User: The target is a DUF1398 family protein from Streptomyces.

Target sequence: MNETDAISHLQVALERGAAVRPKVGGFPHLAESLHRAGVSHCRMAVPSNAFLYLTERGNVVVQGEPLVTGFAAAPPFDRAGLIAALRADQAGETTFPEFVRGCWNAGIV

Starting binder: MKIIKGVPKFKNENGRLKIILSISFEDGSFSMEIEFNDPKEINTVEDYLNLVDDLDFFGIDKSEDEQFVLEYEDGTVEIIYIKKEELQ

Folding the sequences together gives this model.
Amino acid sequence: MNETDAISHLQVALERGAAVRPKVGGFPHLAESLHRAGVSHCRMAVPSNAFLYLTERGNVVVQGEPLVTGFAAAPPFDRAGLIAALRADQAGETTFPEFVRGCWNAGIV
Amino acid sequence: MKIIKGVPKFKNENGRLKIILSISFEDGSFSMEIEFNDPKEINTVEDYLNLVDDLDFFGIDKSEDEQFVLEYEDGTVEIIYIKKEELQ
């Protein structure tokens, strides 16, 4: 499998998932786009802002700008904080980095 | 194997909690991990389901996807939706 093929298929799937507009309940649409591109699993290391995608064409890491450098204790889970961060993002009030920081502050690791 | 049956564990003894959200298609599946730090108010499978509902990851689905819940020996909870052939 060509690693460039895995990256290009993933990029198309992510673009298609982003183009589908339900801000609430968008996970099934994103999941379908990723599945059709051969992706079986993803996880994010939130403080590192790194996604790992497991694909049939090879595994892909998408590395963003880390939220945390050095030593930091993870905050405890904050249910209300997470819901607030998600609703603000769904309303178009935050950028993706702001949303990710909200998730980190709410104890998503 | 995408679905693993195990002995239920409801205590968050490691101070961390992992939920796996899965959708099963006819020809495979897709899953995503969400990991929480020290979620003291989450103690039962129902607590996890209520959290997932509050976050509304799955949304309203006209085709009425089926839901299954698996709890693994390490305390991981996987919530699996069986996606109908026509996810509309």

All structures and outcomes discussed here come from computation, not from measurements of binding.

The first step is P39→V, in a binder loop where proline rests against target F77. What happens?

Reply: This is a predicted gain, and the mutant becomes the reference, the design that later steps build on and are compared with. Valine keeps the contact with F77, while binder E33 loses a hydrogen bond to target H41. A branched nonpolar side chain may fit the ring better, or the loop may settle more easily without proline.

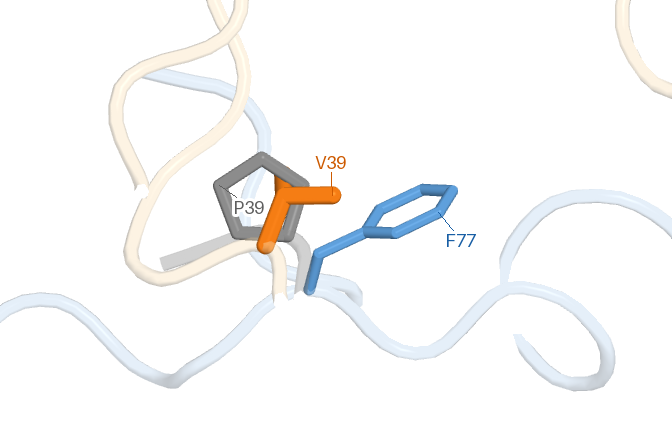
P39→V beside target F77, with the old side chain in gray, the new one in orange and target residues in blue. The close-ups each come from a single predicted structure, whose polar contacts are dashed; some don't hold up in repeat predictions, and the text doesn't count them.

User: Binder L21, on the second strand, packs against target F27. What about L21→K?

Reply: The predicted loss is large, so leucine stays. Lysine still reaches F27, but binder I42 loses contact with target F77. Placing a charge against this hydrophobic surface is probably costly.

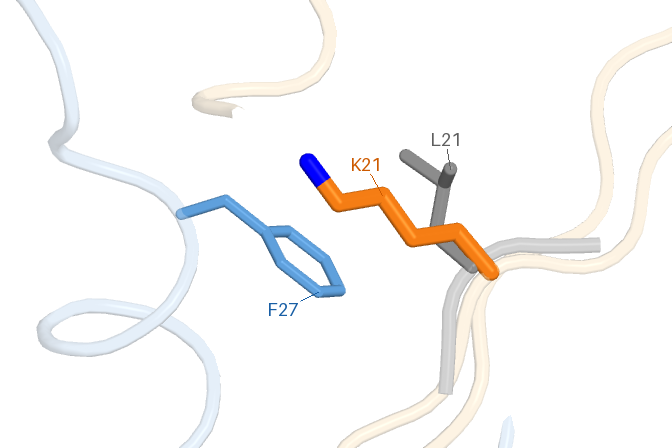
L21→K with target F27.

User: What does D38→L do? That loop aspartate lies against target P76.

Reply: It is predicted to be very harmful and is dropped. The mutant cannot be placed on the target with confidence, so there are no reliable new contacts to interpret. The loop may need a small polar residue here, but that is a guess.

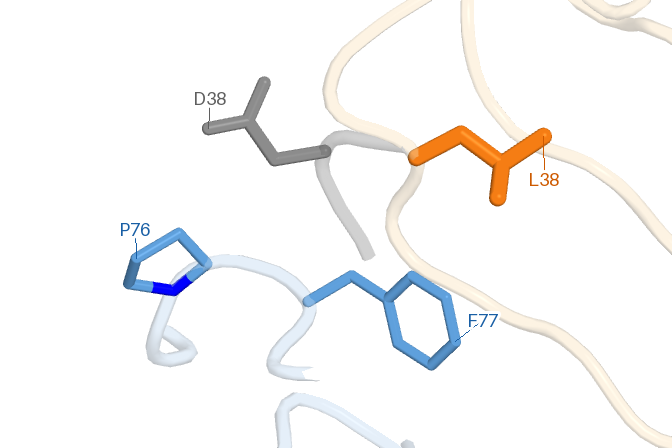
D38→L with target P76 and F77.

User: In another binder loop, D27 hydrogen-bonds to target H35. How does D27→E compare?

Reply: It gives a predicted loss, and the reference stands. Glutamate bonds to H35 through its backbone instead of its side chain. The charge is unchanged, so the extra carbon probably carries the carboxylate out of position.

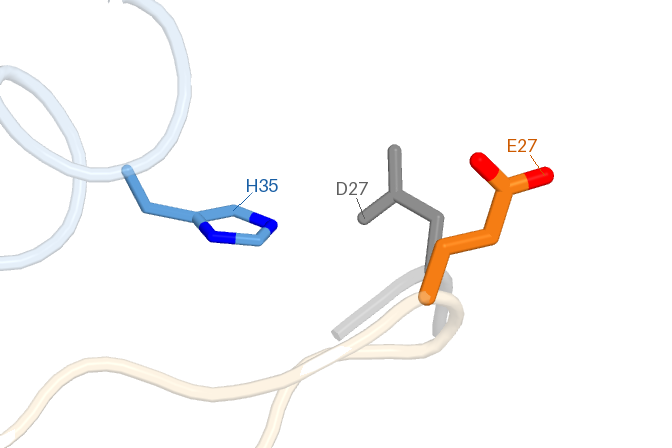
D27→E with target H35.

User: And D56→N, where the binder's loop aspartate touches target V24?

Reply: That mutation is predicted to be harmful and is not kept. The V24 contact gives way to a hydrogen bond from the asparagine's backbone to target Q90. Around target F77, binder L51 gains contact and I42 loses it. The two side chains are similar in shape, so the charge or hydrogen-bonding pattern of aspartate may help position this loop.

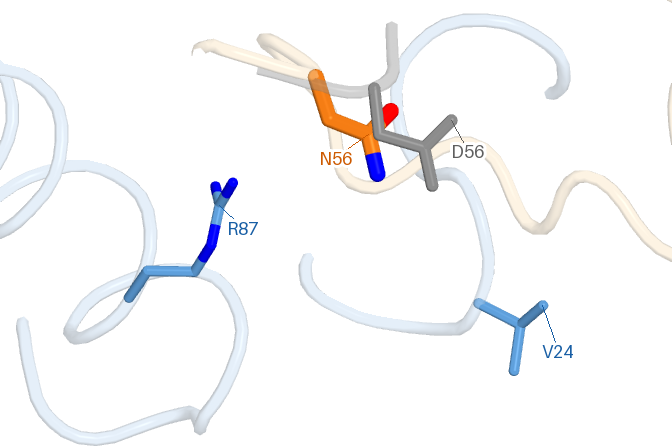
D56→N with target V24 and R87.

User: Binder F30, on the third strand, touches target F27, A31, L34, V39, S40, H41 and C42. What comes of F30→I?

Reply: A predicted loss, which leaves phenylalanine in place. Isoleucine keeps target A31, L34, V39 and S40 but no longer reaches F27, H41 or C42. The binder's I23, F25 and S31 also give up contacts. It seems to take a broad ring to span this site between the target's helix and strand.

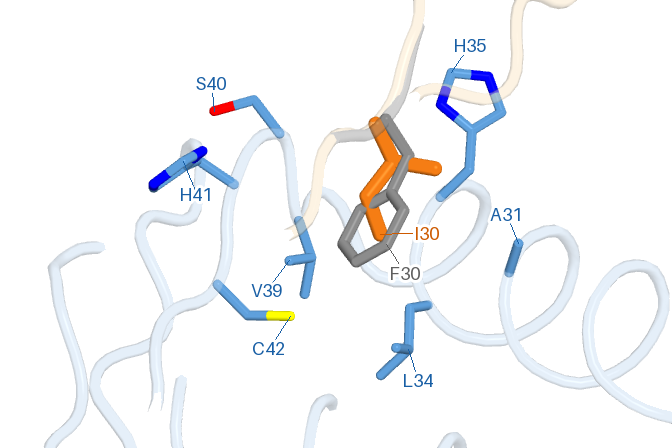
F30→I with target A31, L34, H35, V39, S40, H41 and C42.

User: Next is F57→N. This binder loop residue makes a backbone-to-backbone hydrogen bond with target F27.

Reply: The change is predicted to be strongly harmful and is discarded. Asparagine has no lasting contact with the target, and neighboring binder F58 also leaves F27. A new salt bridge from binder E41 to target R79 does not compensate. Although the original bond involves only backbone, the aromatic side chain probably holds the loop where that bond can form.

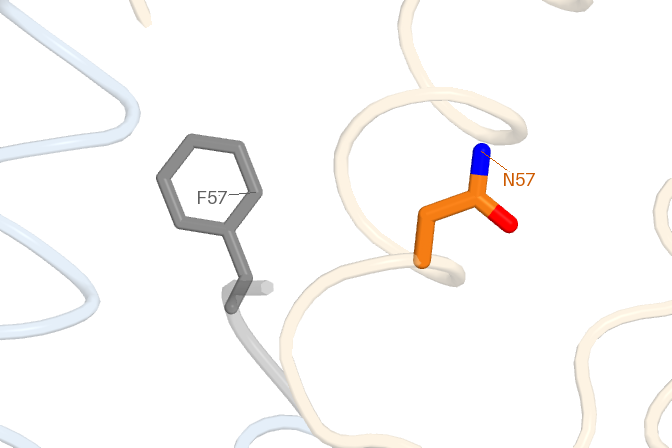
F57→N with the old binder overlaid on the new pose and no target residue near enough to draw.

User: Back at binder position 39, valine packs against target F77. How does V39→K fare?

Reply: It brings a large predicted loss, so valine remains. Lysine only grazes F77. A long, charged side chain likely turns toward water and leaves the ring less well covered.

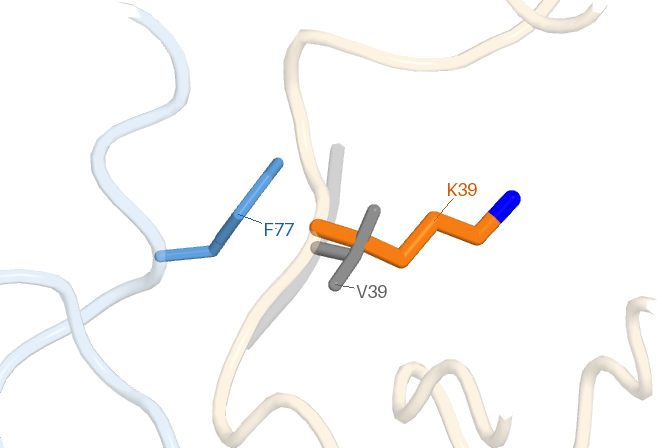
V39→K with target F77.

User: Binder I23, on the second strand, contacts target F27, P28 and A31. What is the result of I23→R?

Reply: The result is a predicted loss, and isoleucine is retained. Arginine still touches P28 and A31 and adds a hydrogen bond to the P28 backbone, but it loses F27, as does binder F58. As at position 21, nonpolar packing around F27 appears to suit the target better than a charged group.

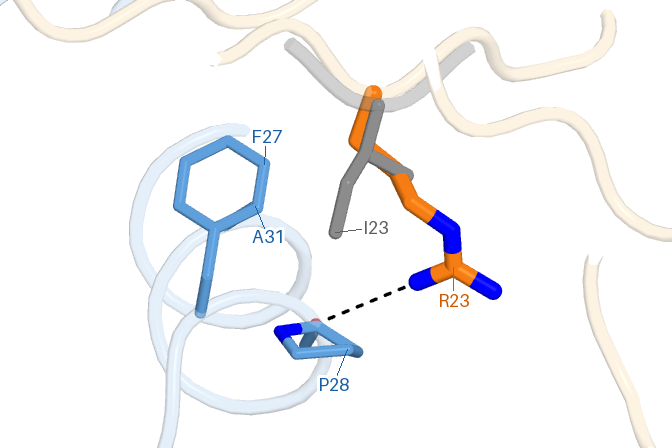
I23→R with target F27, P28 and A31.

User: What about V39→N, again replacing the binder valine that lies on target F77?

Reply: Asparagine is predicted to be very harmful, and the reference is unchanged. It makes no persistent target contact, while binder D38 loses target P76 and binder F58 loses target F27. Proline and valine both pack on F77, whereas lysine and asparagine largely fail to, which suggests that the position needs a compact nonpolar group.

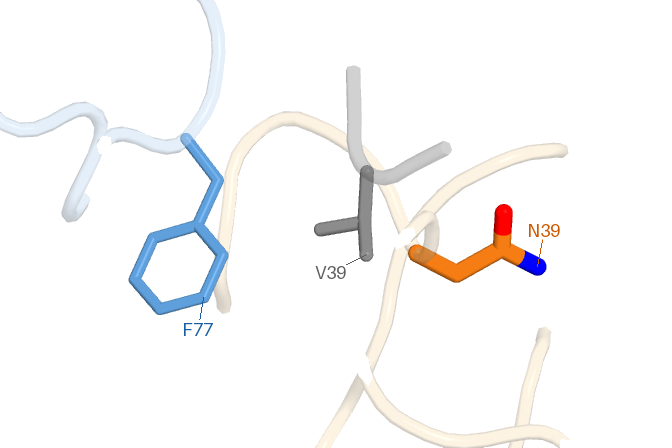
V39→N with target F77.

User: On the binder's third strand, F36 packs against target F77 and I108. What does F36→G do?

Reply: It causes a large predicted loss and is set aside. Glycine makes only faint contact with target F77, G107 and I108. Removing the ring probably leaves a hydrophobic gap, and glycine's flexibility may also loosen the strand.

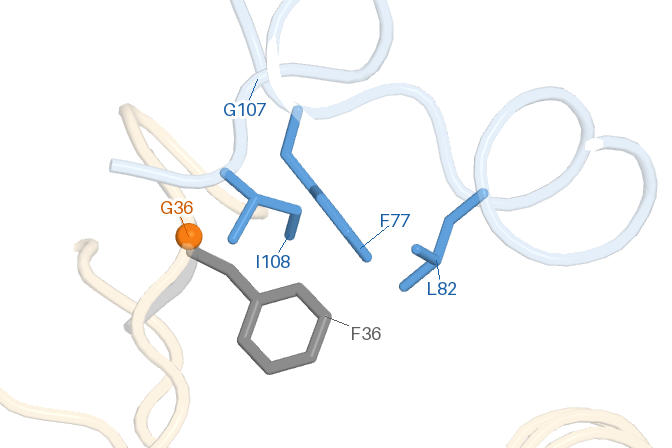
F36→G with target F77, L82, G107 and I108.

User: Its neighbor N37 touches target A74, hydrogen-bonds to the backbones of A74 and P75, and pairs through its own backbone with F77 and G107. How does N37→A turn out?

Reply: It is predicted to be harmless, with essentially no change, so the reference keeps asparagine. Alanine loses those bonds and packs against target V109. Meanwhile, binder I34 gains contact with target I108, binder F36 reaches target L82, and binder E33 regains its bond to target H41. These additions may offset what is lost.

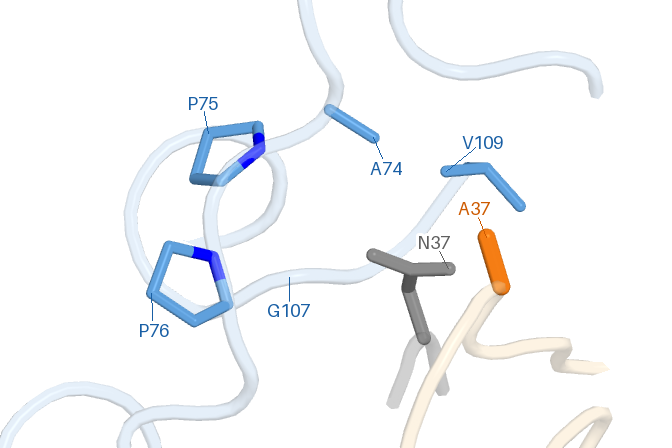
N37→A with target A74, P75, P76, G107 and V109.

User: Now F57→R, at the binder residue whose backbone bonds to target F27?

Reply: Here the predicted loss is large, and phenylalanine stays. Arginine holds no stable contact with the target. Binder F58 again leaves F27, and binder D54 loses its hydrogen bond to target R87. A short neutral replacement and a long charged one disturb the loop similarly, pointing to the missing hydrophobic ring as the likely cause.

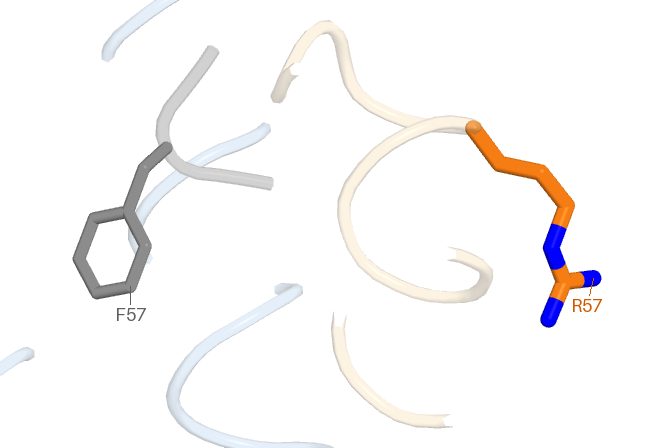
F57→R with the old binder superimposed on the new pose and no target residue within drawing range.

User: In the reference, L51 on the binder's helix only brushes target R79. What follows from L51→Y?

Reply: Tyrosine is predicted to be highly harmful and is not adopted. It packs against target F77 and R79, but binder I42, D54 and L55 lose their contacts with target F77, I83 and L82, respectively. The larger ring seems to make its own contacts by displacing its neighbors.

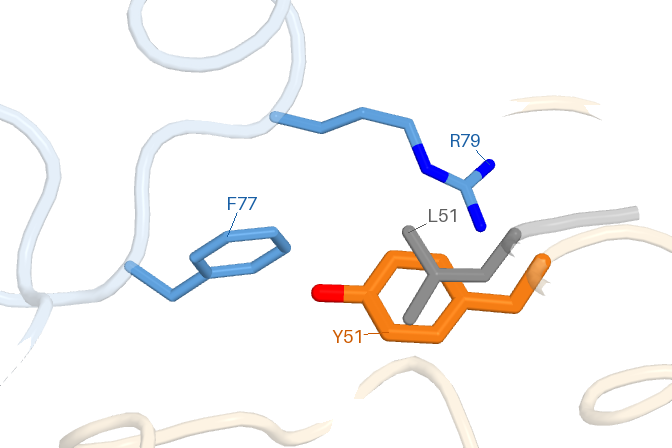
L51→Y with target F77 and R79.

User: On the same helix, D54 forms a salt bridge with target R79, touches I83 and bonds through its backbone to R87. What about D54→M?

Reply: That is a large predicted loss, so aspartate is kept. Methionine gives up all of those interactions and packs against target L82, which binder L55 no longer touches. Losing the negative charge opposite R79 probably removes an anchor for the helix.

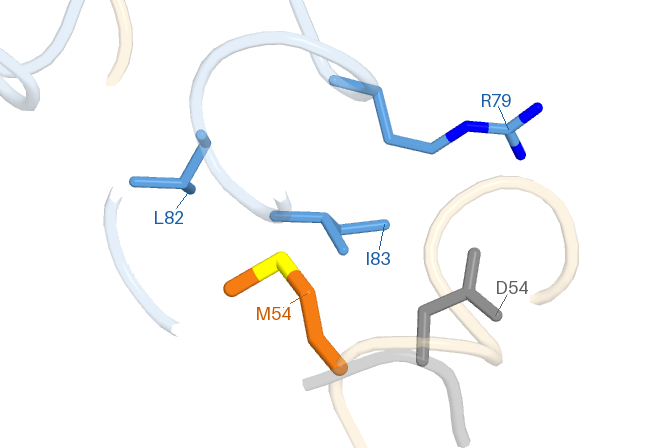
D54→M with target R79, L82 and I83.

User: Binder I60 sits in a loop with no consistent target contact. What does I60→F do?

Reply: It is predicted to be helpful, and this design, which also carries P39→V, becomes the reference. Phenylalanine makes no consistent target contact either, so the contacts do not explain the gain. It might improve the binder's internal packing and steady the nearby loop.

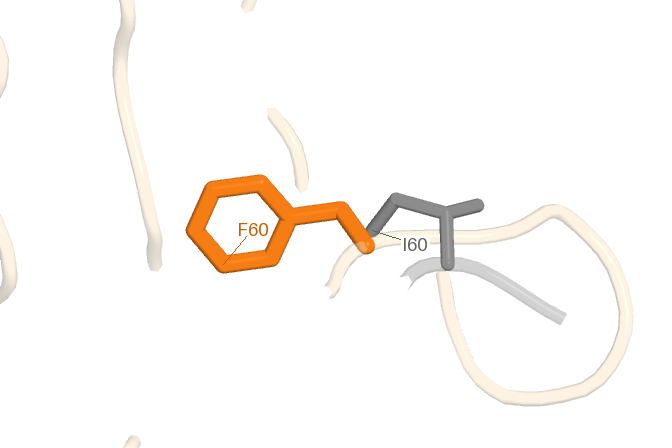
I60→F, with no target residue close enough to appear.

User: On the binder's third strand, M32 packs against target F27 and C42. How does M32→V compare?

Reply: It comes out as a predicted loss, and methionine remains. Valine touches the same residues, but binder F57 loses its backbone bond to target F27. The shorter side chain may fill the space less completely and let the surroundings shift.

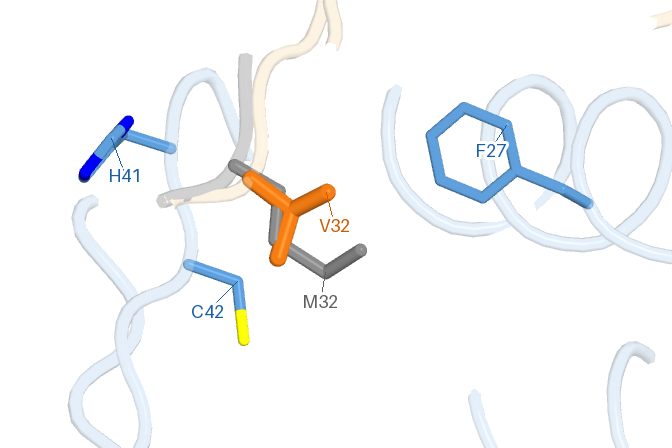
M32→V with target F27, H41 and C42.

User: And L55→Y, where the leucine on the binder's helix lies against target L82 and L86?

Reply: The mutation is predicted to be harmful, leaving the reference as it is. Tyrosine keeps both contacts and adds target I83, yet the backbone bond between binder F57 and target F27 disappears. Its extra bulk plausibly nudges the loop that follows the helix.

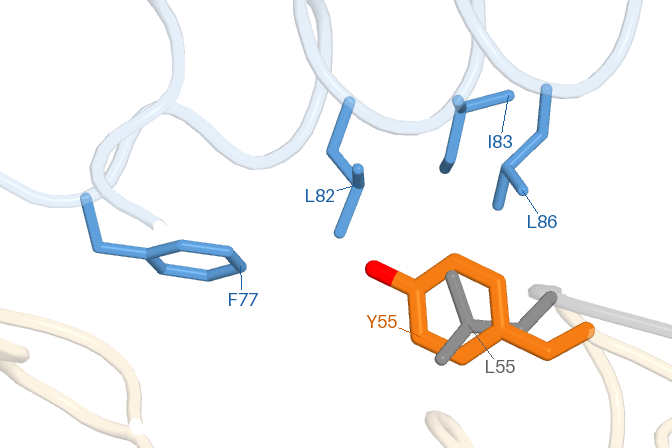
L55→Y with target F77, L82, I83 and L86.

User: Which design is best overall?

Reply: The one carrying P39→V/I60→F. It shows a large predicted gain over the start, and its interface is modelled with confidence.

Final binder: MKIIKGVPKFKNENGRLKIILSISFEDGSFSMEIEFNDVKEINTVEDYLNLVDDLDFFGFDKSEDEQFVLEYEDGTVEIIYIKKEELQ

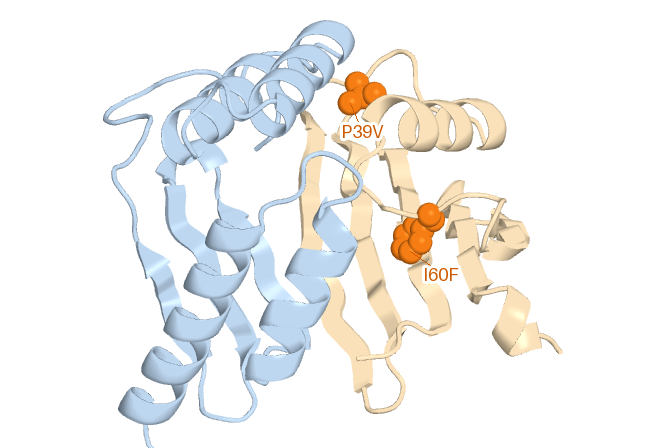
The final complex, with the target in pale blue, the binder in pale orange and the side chains changed from the start as orange spheres.

User: What does this target want from a binder?

Reply: The predictions favor a paired strand supported by hydrophobic packing. Binder S31, E33 and E35 make backbone hydrogen bonds with target S40, C42 and V109, although no step tests those positions directly.

Around target F27, the preference is for nonpolar L21 and I23, a long side chain at M32 and a broad ring at F30. Binder F57 belongs here too: in the final design it packs against F27 and bonds to the backbones of target G26 and F27. Behind the interface, phenylalanine is favored over isoleucine at binder position 60.

Target F77 is best served by an aromatic residue at binder position 36 and a compact hydrophobic one, such as valine, at 39. On the binder's helix, leucine is preferred to tyrosine at 51 and 55.

Aspartate is favored at binder position 54 opposite target R79, at 27 opposite target H35, and in the loops at 38 and 56. Binder N37 tolerates alanine despite its hydrogen bonds.

The predictions argue against charged or polar replacements in the packing around target F27 and F77, against shrinking the side chains that fill those sites, and against extra bulk on the helix that wins a contact at its neighbors' expense.